# Nanobody designs against a clostridial D-aminoacyl-tRNA deacylase

The target is D-aminoacyl-tRNA deacylase from Clostridium sp.

Target sequence: MKVVVQRSKKSSVKVTDKVVGSINHGLVLLVSFTAEDSSKEIDWMINKILHLRIFDDENKIMNKSVLDVTGEILSISQFTLYANCNKGCRPSYQKALNGRDANTLYQEFNRKLKKYIHVEEGIFGSDMLVNIENDGPVTIILEKNKEVC

Starting nanobody, numbered sequentially along the chain: QVQLQESGGGLVQAGGSLRLSCAASGRTFDFTAMGWFRQAPGKEREFVATVNLDSGKTVYADFVKGRFTLSRDNAKNMVYLQMNSLKPEDTAVYYCGAFEIEKSDDDSKIKFYWGQGTQVTVSS

The predicted pose of the binder on its target:
């Protein structure tokens, strides 16, 4: 699975000109899944996101997590993170998990994350207008693949 | 060594109010934040409200929408959840949660503490 993490001030998501999710301070997550992703990759990703030290402390050093600053999370499904653009200018999305299975994992990811922190969501499969105030900017790409034994 | 004790749960009619309390006890601790989570039967635990004990910043789940108010007493290491306009959908076990950060030069460790829970039942 891949997640793009953006440190955020005010951010929101609209569907059909209606705000369906918003945060004031925390993280915006662009979340995508591939085949063979499971609860193991989700659990690893949640732990990593919650403990990322990308918020400034009192000395302006990035030593604080989103939990440390009592931040919020805006979670957005973004299957296009699995775009392959290596050949030509038409992206290929063959690595992206199909919509039904991806929605199942996305709902599990958000549900587990909500155990620890306030989470606002977009609507899976909808056309969304996402407004992101990237604070910094700070953008981190996290990827976790199934371990091969 | 750190213990969180919830109180104030019970049975109430829809539209009623309850005040939950959470007391922290045990060894000396320096919590970054304290708050409330809930778990309805057959559902997973979900966020309700939290307060940052350094800044006083409070965050609420959208479903509370002005019905619940989180307050704190730092001198007593207590947080309170005032629950008004209760609905049957608010029926759950309510857990007090807290965490602290152990800082290091290379890494910070976040330690979560959970209470045993207090039952809130809202009858229609």
């Amino acid at each position: 699975m891949k997640v793009v993490v953006q440190r955020s001030k005010k951010s929101s998501v609209k569907v059909t000109d209606k705000v369906v999710g918003s945060i004031n301070h925390g993280l915006v997550l662009l979340v995508s899944f591939t085949a063979e992703d499971s609860s193991k990759e989700i659990d690893w990703m949640i732990n990593k996101i919650l403990h990322l030290r990308i918020f400034d402390d009192e000395n302006k050093i990035m030593n604080k997590s989103v939990l440390d600053v009592t931040g919020e999370i805006l979670s957005i499904s973004q299957f296009t993170l699995y775009a392959n653009c290596n050949k030509g200018c038409r992206p290929s999305y063959q690595k992206a998990l199909n919509g039904r299975d991806a929605n199942t994992l996305y709902q599990e990811f958000n549900r587990k994350l909500k155990k620890y922190i306030h989470v606002e969501e977009g609507i899976f499969g909808s056309d969304m207008l996402v407004n992101i105030e990237n604070d910094g900017p700070v953008t981190i790409i996290l990827e976790k693949n199934k371990e091969v034994c | 060594q750190v213990q969180l004790q919830e109180s104030g749960g019970g049975l109430v009619q829809a539209g009623g109010s309850l005040r939950l309390s959470c007391a922290a006890s045990g060894r000396t601790f320096d919590f970054t934040a304290m708050g409330w989570f809930r778990q309805a039967p057959g559902k997973e635990r979900e966020f309700v409200a939290t307060v940052n004990l350094d800044s006083g910043k409070t965050v609420y789940a959208d479903f509370v929408k002005g019905r619940f108010t989180l307050s704190r007493d730092n001198a007593k290491n207590m947080v309170y959840l005032q629950m008004n306009s209760l609905k049957p959908e608010d029926t759950a076990v309510y857990y007090c949660g807290a965490f602290e950060i152990e800082k290091s030069d290379d890494d910070s460790k976040i330690k979560f503490y959970w209470g045993q829970g207090t039952q809130v039942t809202v009858s229609s």

All structures and binding effects described here are computed, not measured.

## 1. G56S

The binder with G56S is predicted to underperform the parent sequence by a wide margin and is dropped. G56, in CDR2, has no persistent target contact, yet the serine variant cannot be docked reliably. Perhaps the loop needs a backbone conformation that glycine adopts more easily.

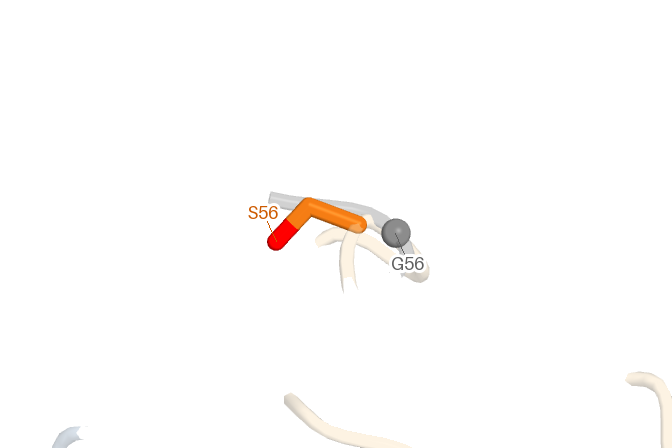
G56S, with no target residue near enough to draw; close-ups show old side chains in gray, new ones in orange and target residues in blue. In every panel, a dashed line is a polar contact in that particular model; some don't hold up in repeat predictions, and the text doesn't count them.

## 2. T50K, N52R, K103V and S104L

Predicted affinity after T50K, N52R, K103V and S104L stands far below that of the parent sequence, which stays. In CDR2, N52 hydrogen-bonds to target T70 and the D68 backbone, while T50 grazes T70. The CDR3 pair touch the target only lightly. No reliable pose emerges. Long cationic side chains may crowd the site around T70, but no substitution is isolated.

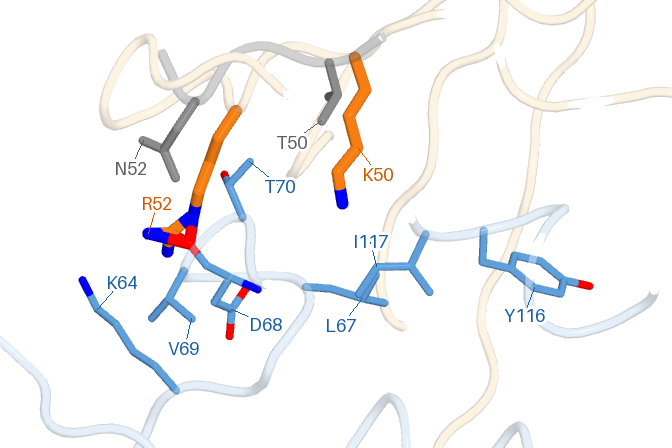
N52R and T50K, with target residues including L67, D68, V69 and T70.

## 3. D107N

The expected consequence of D107N is preserved binding, and the parent sequence is retained. Neither side chain at this CDR3 position holds a steady contact, so the charge appears dispensable. Neighboring S108 gains packing and a backbone hydrogen bond with target H51, without evident benefit.

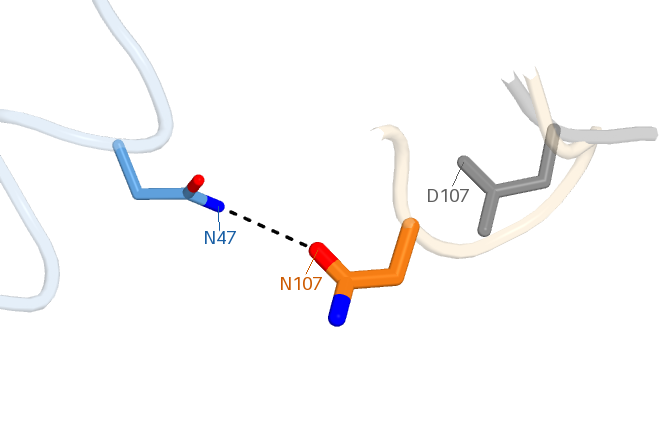
D107N near target N47, with the old binder laid onto the new pose.

## 4. F29S

Relative to the parent sequence, F29S seems to leave modelled complex formation unaffected and is not adopted. This CDR1 position makes no lasting contact before or after. Elsewhere, gains by CDR3 at target H51 and Y116 may offset framework losses at target K115 and Y116.

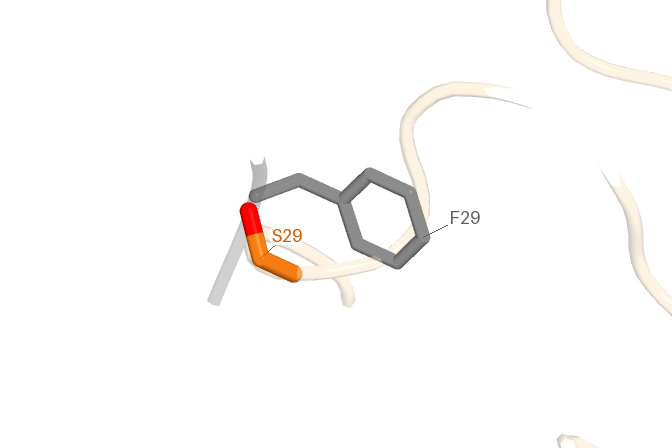
F29S, with no target residue close enough to show.

## 5. K57Y, S108A, I110T and F112A

The binder with K57Y, S108A, I110T and F112A falls far short of the parent sequence in the predictions and is discarded. K57 in CDR2 hydrogen-bonds to the target's T70 backbone. In CDR3, S108 brushes target R53, I110 rests against H51 and L67, and F112 against Y116. The variant has no dependable pose. Lost hydrophobic bulk is a plausible cause, though the four effects cannot be separated.

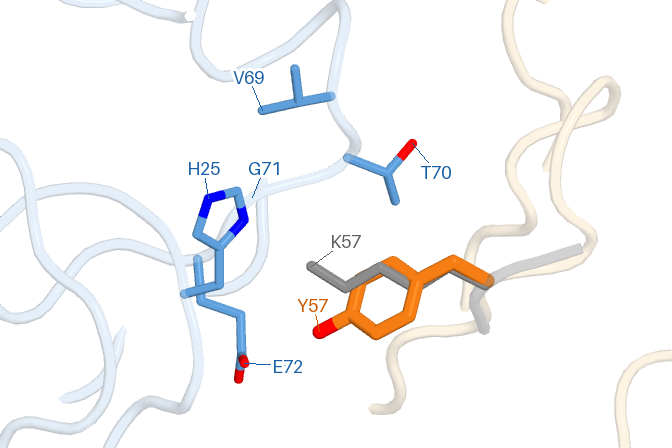
K57Y with target H25 and V69 through E72, the variant laid onto the earlier design's pose.

## 6. F99Y

Computed affinity after F99Y stands above that of the parent sequence. F99 in CDR3 lies against target L67. Tyrosine keeps that packing and adds a hydrogen bond to the L67 backbone, so its hydroxyl probably supplies the gain. This design becomes the parent sequence.

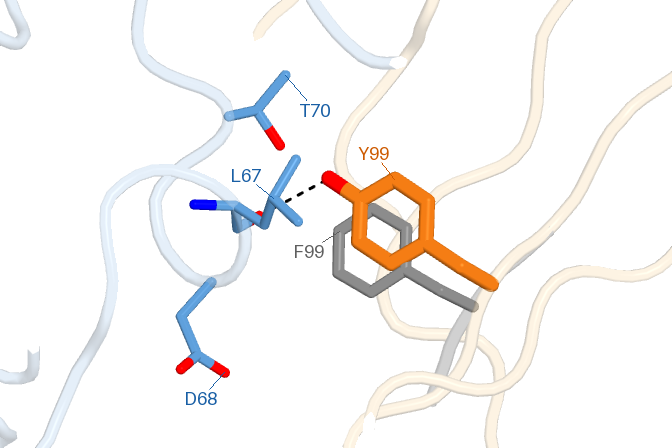
F99Y beside target L67, D68 and T70.

## 7. K103T

The predicted consequence of K103T is essentially unchanged binding, so lysine stays. In the current parent sequence, this CDR3 residue forms a salt bridge with target D68 and a hydrogen bond to the N63 backbone. Threonine gives up both and just reaches R53. Those polar contacts may be worth little, or binder I110's new packing against target L50 may compensate.

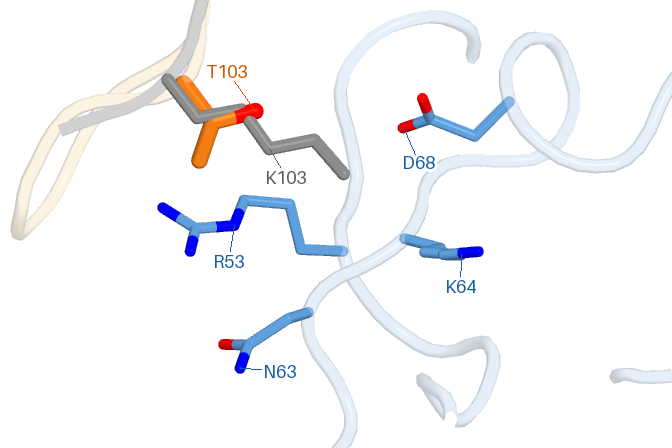
K103T with target R53, N63, K64 and D68.

## 8. S108T

Relative to the parent sequence, S108T is predicted to strongly favor complex formation. Serine only skims target H51 and R53, whereas threonine sits against H51, and binder F112 now reaches target L67. The added methyl group may fill a gap, and the branched side chain may steady CDR3. T108 is carried forward alongside Y99.

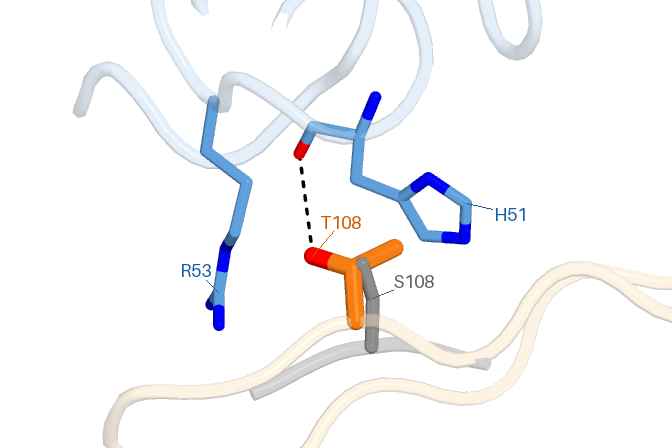
S108T next to target H51 and R53.

## 9. I101L, D105E, K109R and I110G

The binder with I101L, D105E, K109R and I110G is expected to underperform the parent sequence and is set aside. Within CDR3, L101 keeps target D68 but loses L67, and E105 loses a faint contact with R53. R109 leans more firmly on target H51, while G110 abandons L67 and scarcely meets H51. Binder Y99 also loses its hydrogen bond. Poorer coverage of target L67 is a likely explanation, though no single substitution can be blamed.

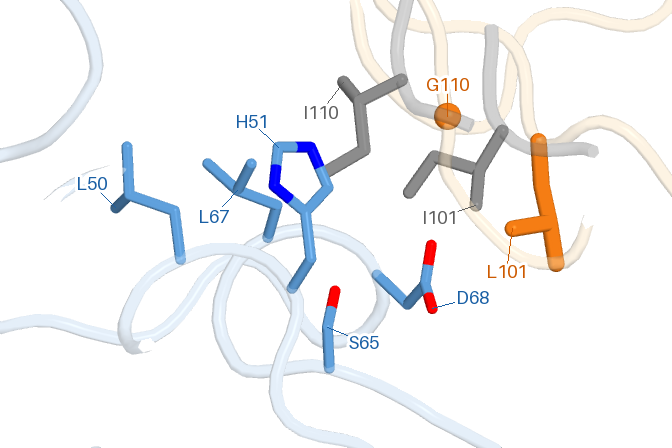
I110G and I101L, with target L50, H51, S65, L67 and D68.

## 10. I101V

Modelled affinity after I101V stands level with that of the parent sequence, which is kept. Valine still contacts target L67 and D68, suggesting that a smaller branched hydrophobe suffices. Elsewhere, binder Y60 gains a backbone hydrogen bond to target H118 and I110 reaches target L50, while K103 loses its bond to target N63.

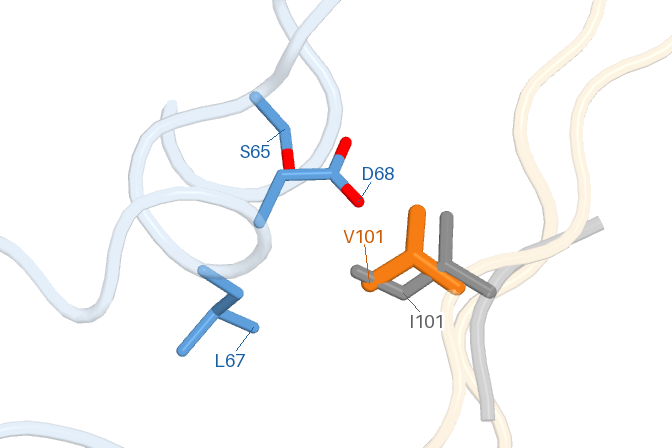
I101V with target S65, L67 and D68.

## 11. F112H

The computed consequence of F112H is greatly weakened binding, and phenylalanine stays. F112 nestles against target L67 and Y116, whereas the histidine variant yields no trustworthy pose. A smaller, more polar ring probably suits this hydrophobic surface poorly.

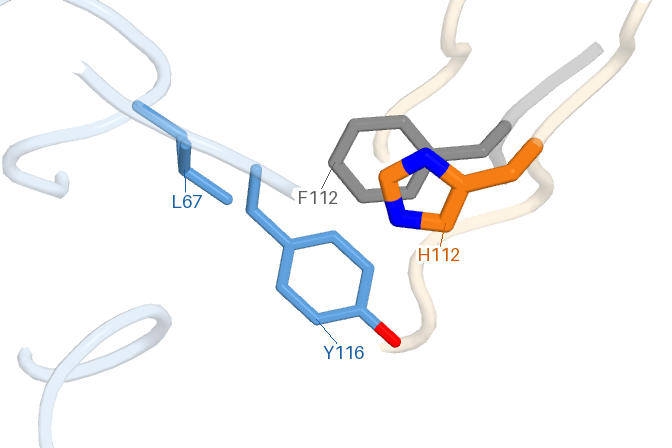
F112H alongside target L67 and Y116.

## 12. Y99M

Relative to the parent sequence, Y99M seems to strongly disfavor the modelled complex and is not kept. Methionine still touches target L67 but loses the hydrogen bond to its backbone. Binder F37, F47 and K103 also lose packing, against target K115, I117 and R53 respectively. Tyrosine's rigid ring and hydroxyl may help seat the wider interface.

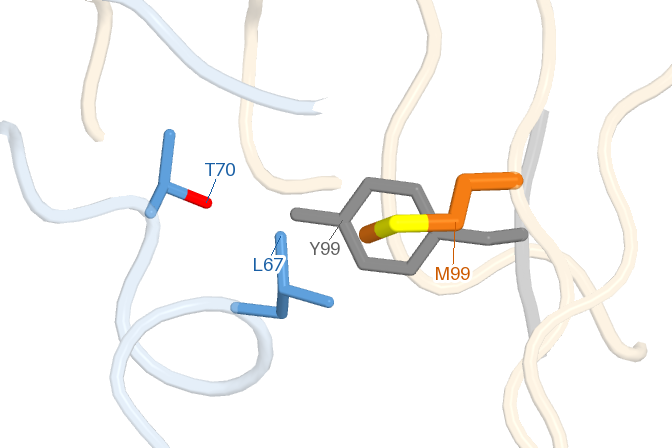
Y99M beside target L67 and T70.

## 13. T108H

The binder with T108H is predicted to bind less well than the parent sequence, so threonine remains. Histidine lies against target R53 instead of H51. Binder I110 gains a backbone hydrogen bond to H51, but I101 loses target L67, and K103 loses its hold on R53 and N63. The ring may be too bulky for threonine's niche.

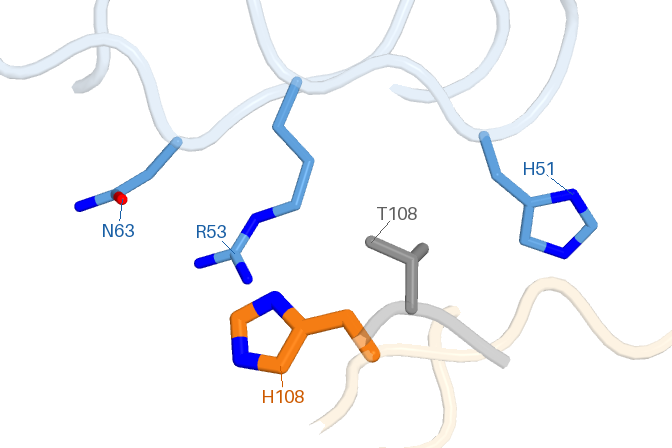
T108H with target H51, R53 and N63.

## 14. D30S, F31L, L53S and E102L

Expected affinity after D30S, F31L, L53S and E102L stands above that of the parent sequence. None of these positions, spread across the three CDRs, steadily contacts the target before or after. However, binder V59 now meets target T70, and binder Y60 and D62 gain backbone hydrogen bonds to target H118. The effect is presumably indirect and cannot be assigned to one substitution. All four enter the parent sequence.

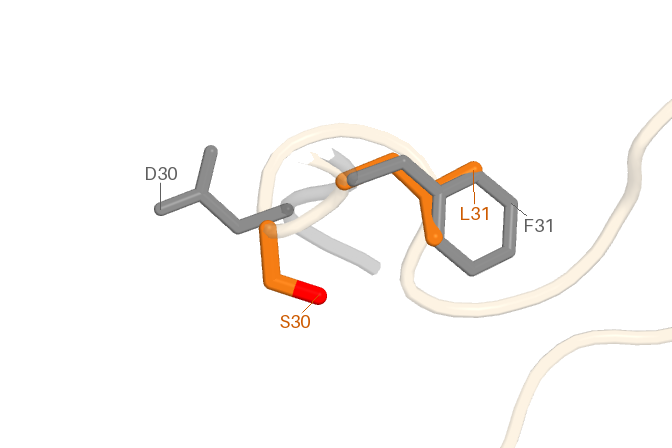
D30S and F31L, with no target residue near enough to draw.

## 15. S55T, I101V, K103S and F112W

The modelled consequence of S55T, I101V, K103S and F112W is preserved binding, and the parent sequence stands. Position 55 in CDR2 stays clear of the target, and V101 keeps target L67 and D68. S103 forfeits lysine's salt bridge and hydrogen bond, while W112 holds target Y116 but not L67. The result echoes the earlier tolerance at 101 and 103, and suggests that tryptophan is acceptable at 112, at least in this combination.

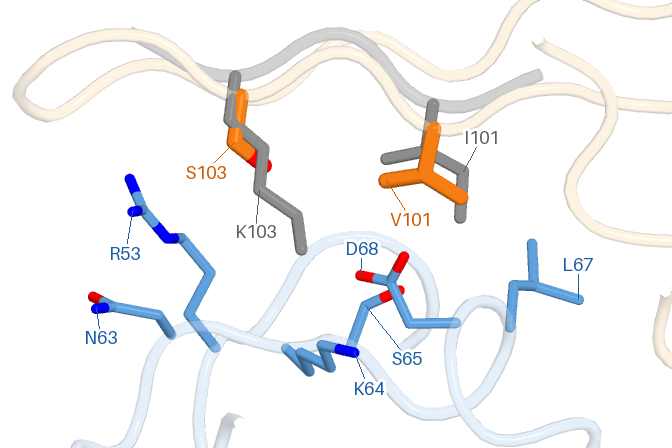
I101V and K103S, with target residues including R53, N63, L67 and D68.

## 16. I101K

Relative to the parent sequence, I101K is computed to disfavor complex formation sharply and is dropped. Lysine might seem a natural partner for target D68, but it hardly touches that residue and loses L67. Binder Y99 picks up contacts with D68, while T32 loses it and K57 loses contacts with target V69 and T70. The site appears to need compact nonpolar packing more than a complementary charge.

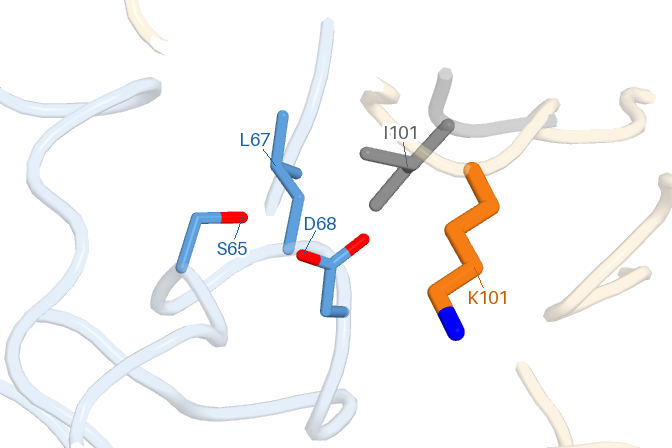
I101K with target S65, L67 and D68.

## 17. D107E

The binder with D107E matches the parent sequence in predicted binding and is not adopted. Position 107 now hydrogen-bonds to target R53 through its own backbone, with either side chain. That would explain why lengthening the side chain matters little.

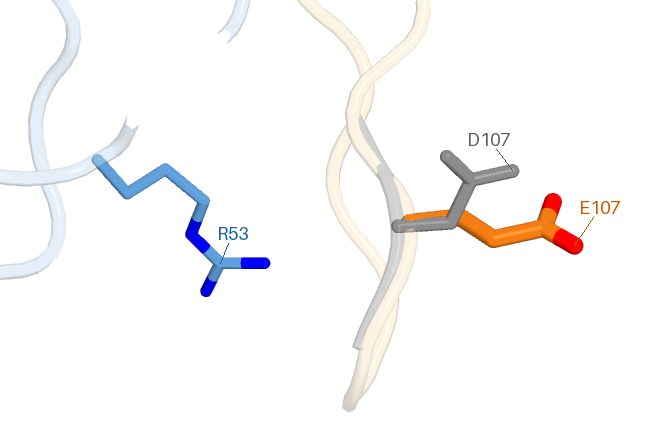
D107E near target R53.

## 18. I110V

Predicted affinity after I110V stands far below that of the parent sequence, so isoleucine is retained. I110 spans target L50, H51 and L67. Valine keeps the latter two and adds a backbone hydrogen bond to H51, but no longer reaches L50. Isoleucine's extra carbon may complete the hydrophobic fit, although the contacts only partly explain so large a loss.

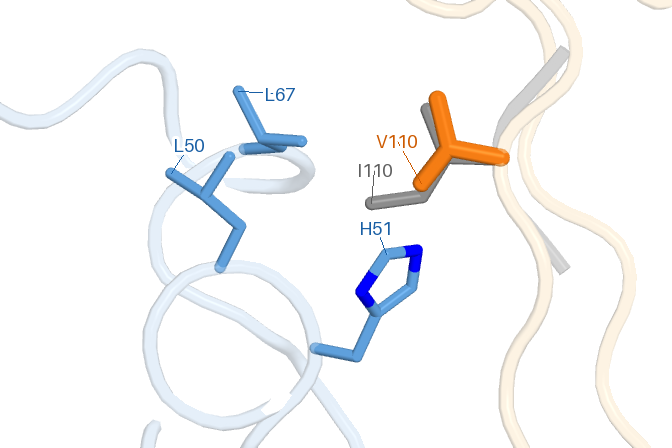
I110V with target L50, H51 and L67.

## What this target wants from a binder

The best design is that of step 14, carrying D30S, F31L, L53S, F99Y, E102L and S108T. It is predicted to bind far better than the starting nanobody, with a confidently modelled interface.

Final sequence: QVQLQESGGGLVQAGGSLRLSCAASGRTFSLTAMGWFRQAPGKEREFVATVNSDSGKTVYADFVKGRFTLSRDNAKNMVYLQMNSLKPEDTAVYYCGAYEILKSDDDTKIKFYWGQGTQVTVSS

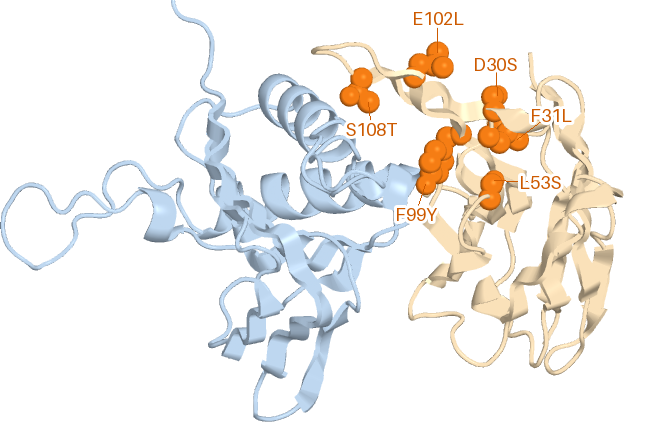
The whole final complex, with the target pale blue, the binder pale orange and side chains that differ from the start as orange spheres.

The predictions favor close CDR3 packing around target L67 and nearby L50, H51 and Y116. They prefer tyrosine at binder position 99, offering both a ring and a hydrogen bond, and a branched hydrophobe, isoleucine or valine, at 101. Threonine does best at 108, isoleucine at 110, and a large hydrophobic aromatic at 112. Positions 103 and 107 tolerate the polar alternatives tried.

Outside CDR3, binder N52 and K57 hydrogen-bond to the target's D68–T70 stretch. Framework F37 and F47 cover target K114–H118, and E44 forms salt bridges with target R111 and K115. These contacts seem worth preserving, though none is tested alone.

The predictions argue against serine in place of G56, methionine at 99, lysine at 101, histidine at 108 or 112, and a shorter side chain at 110.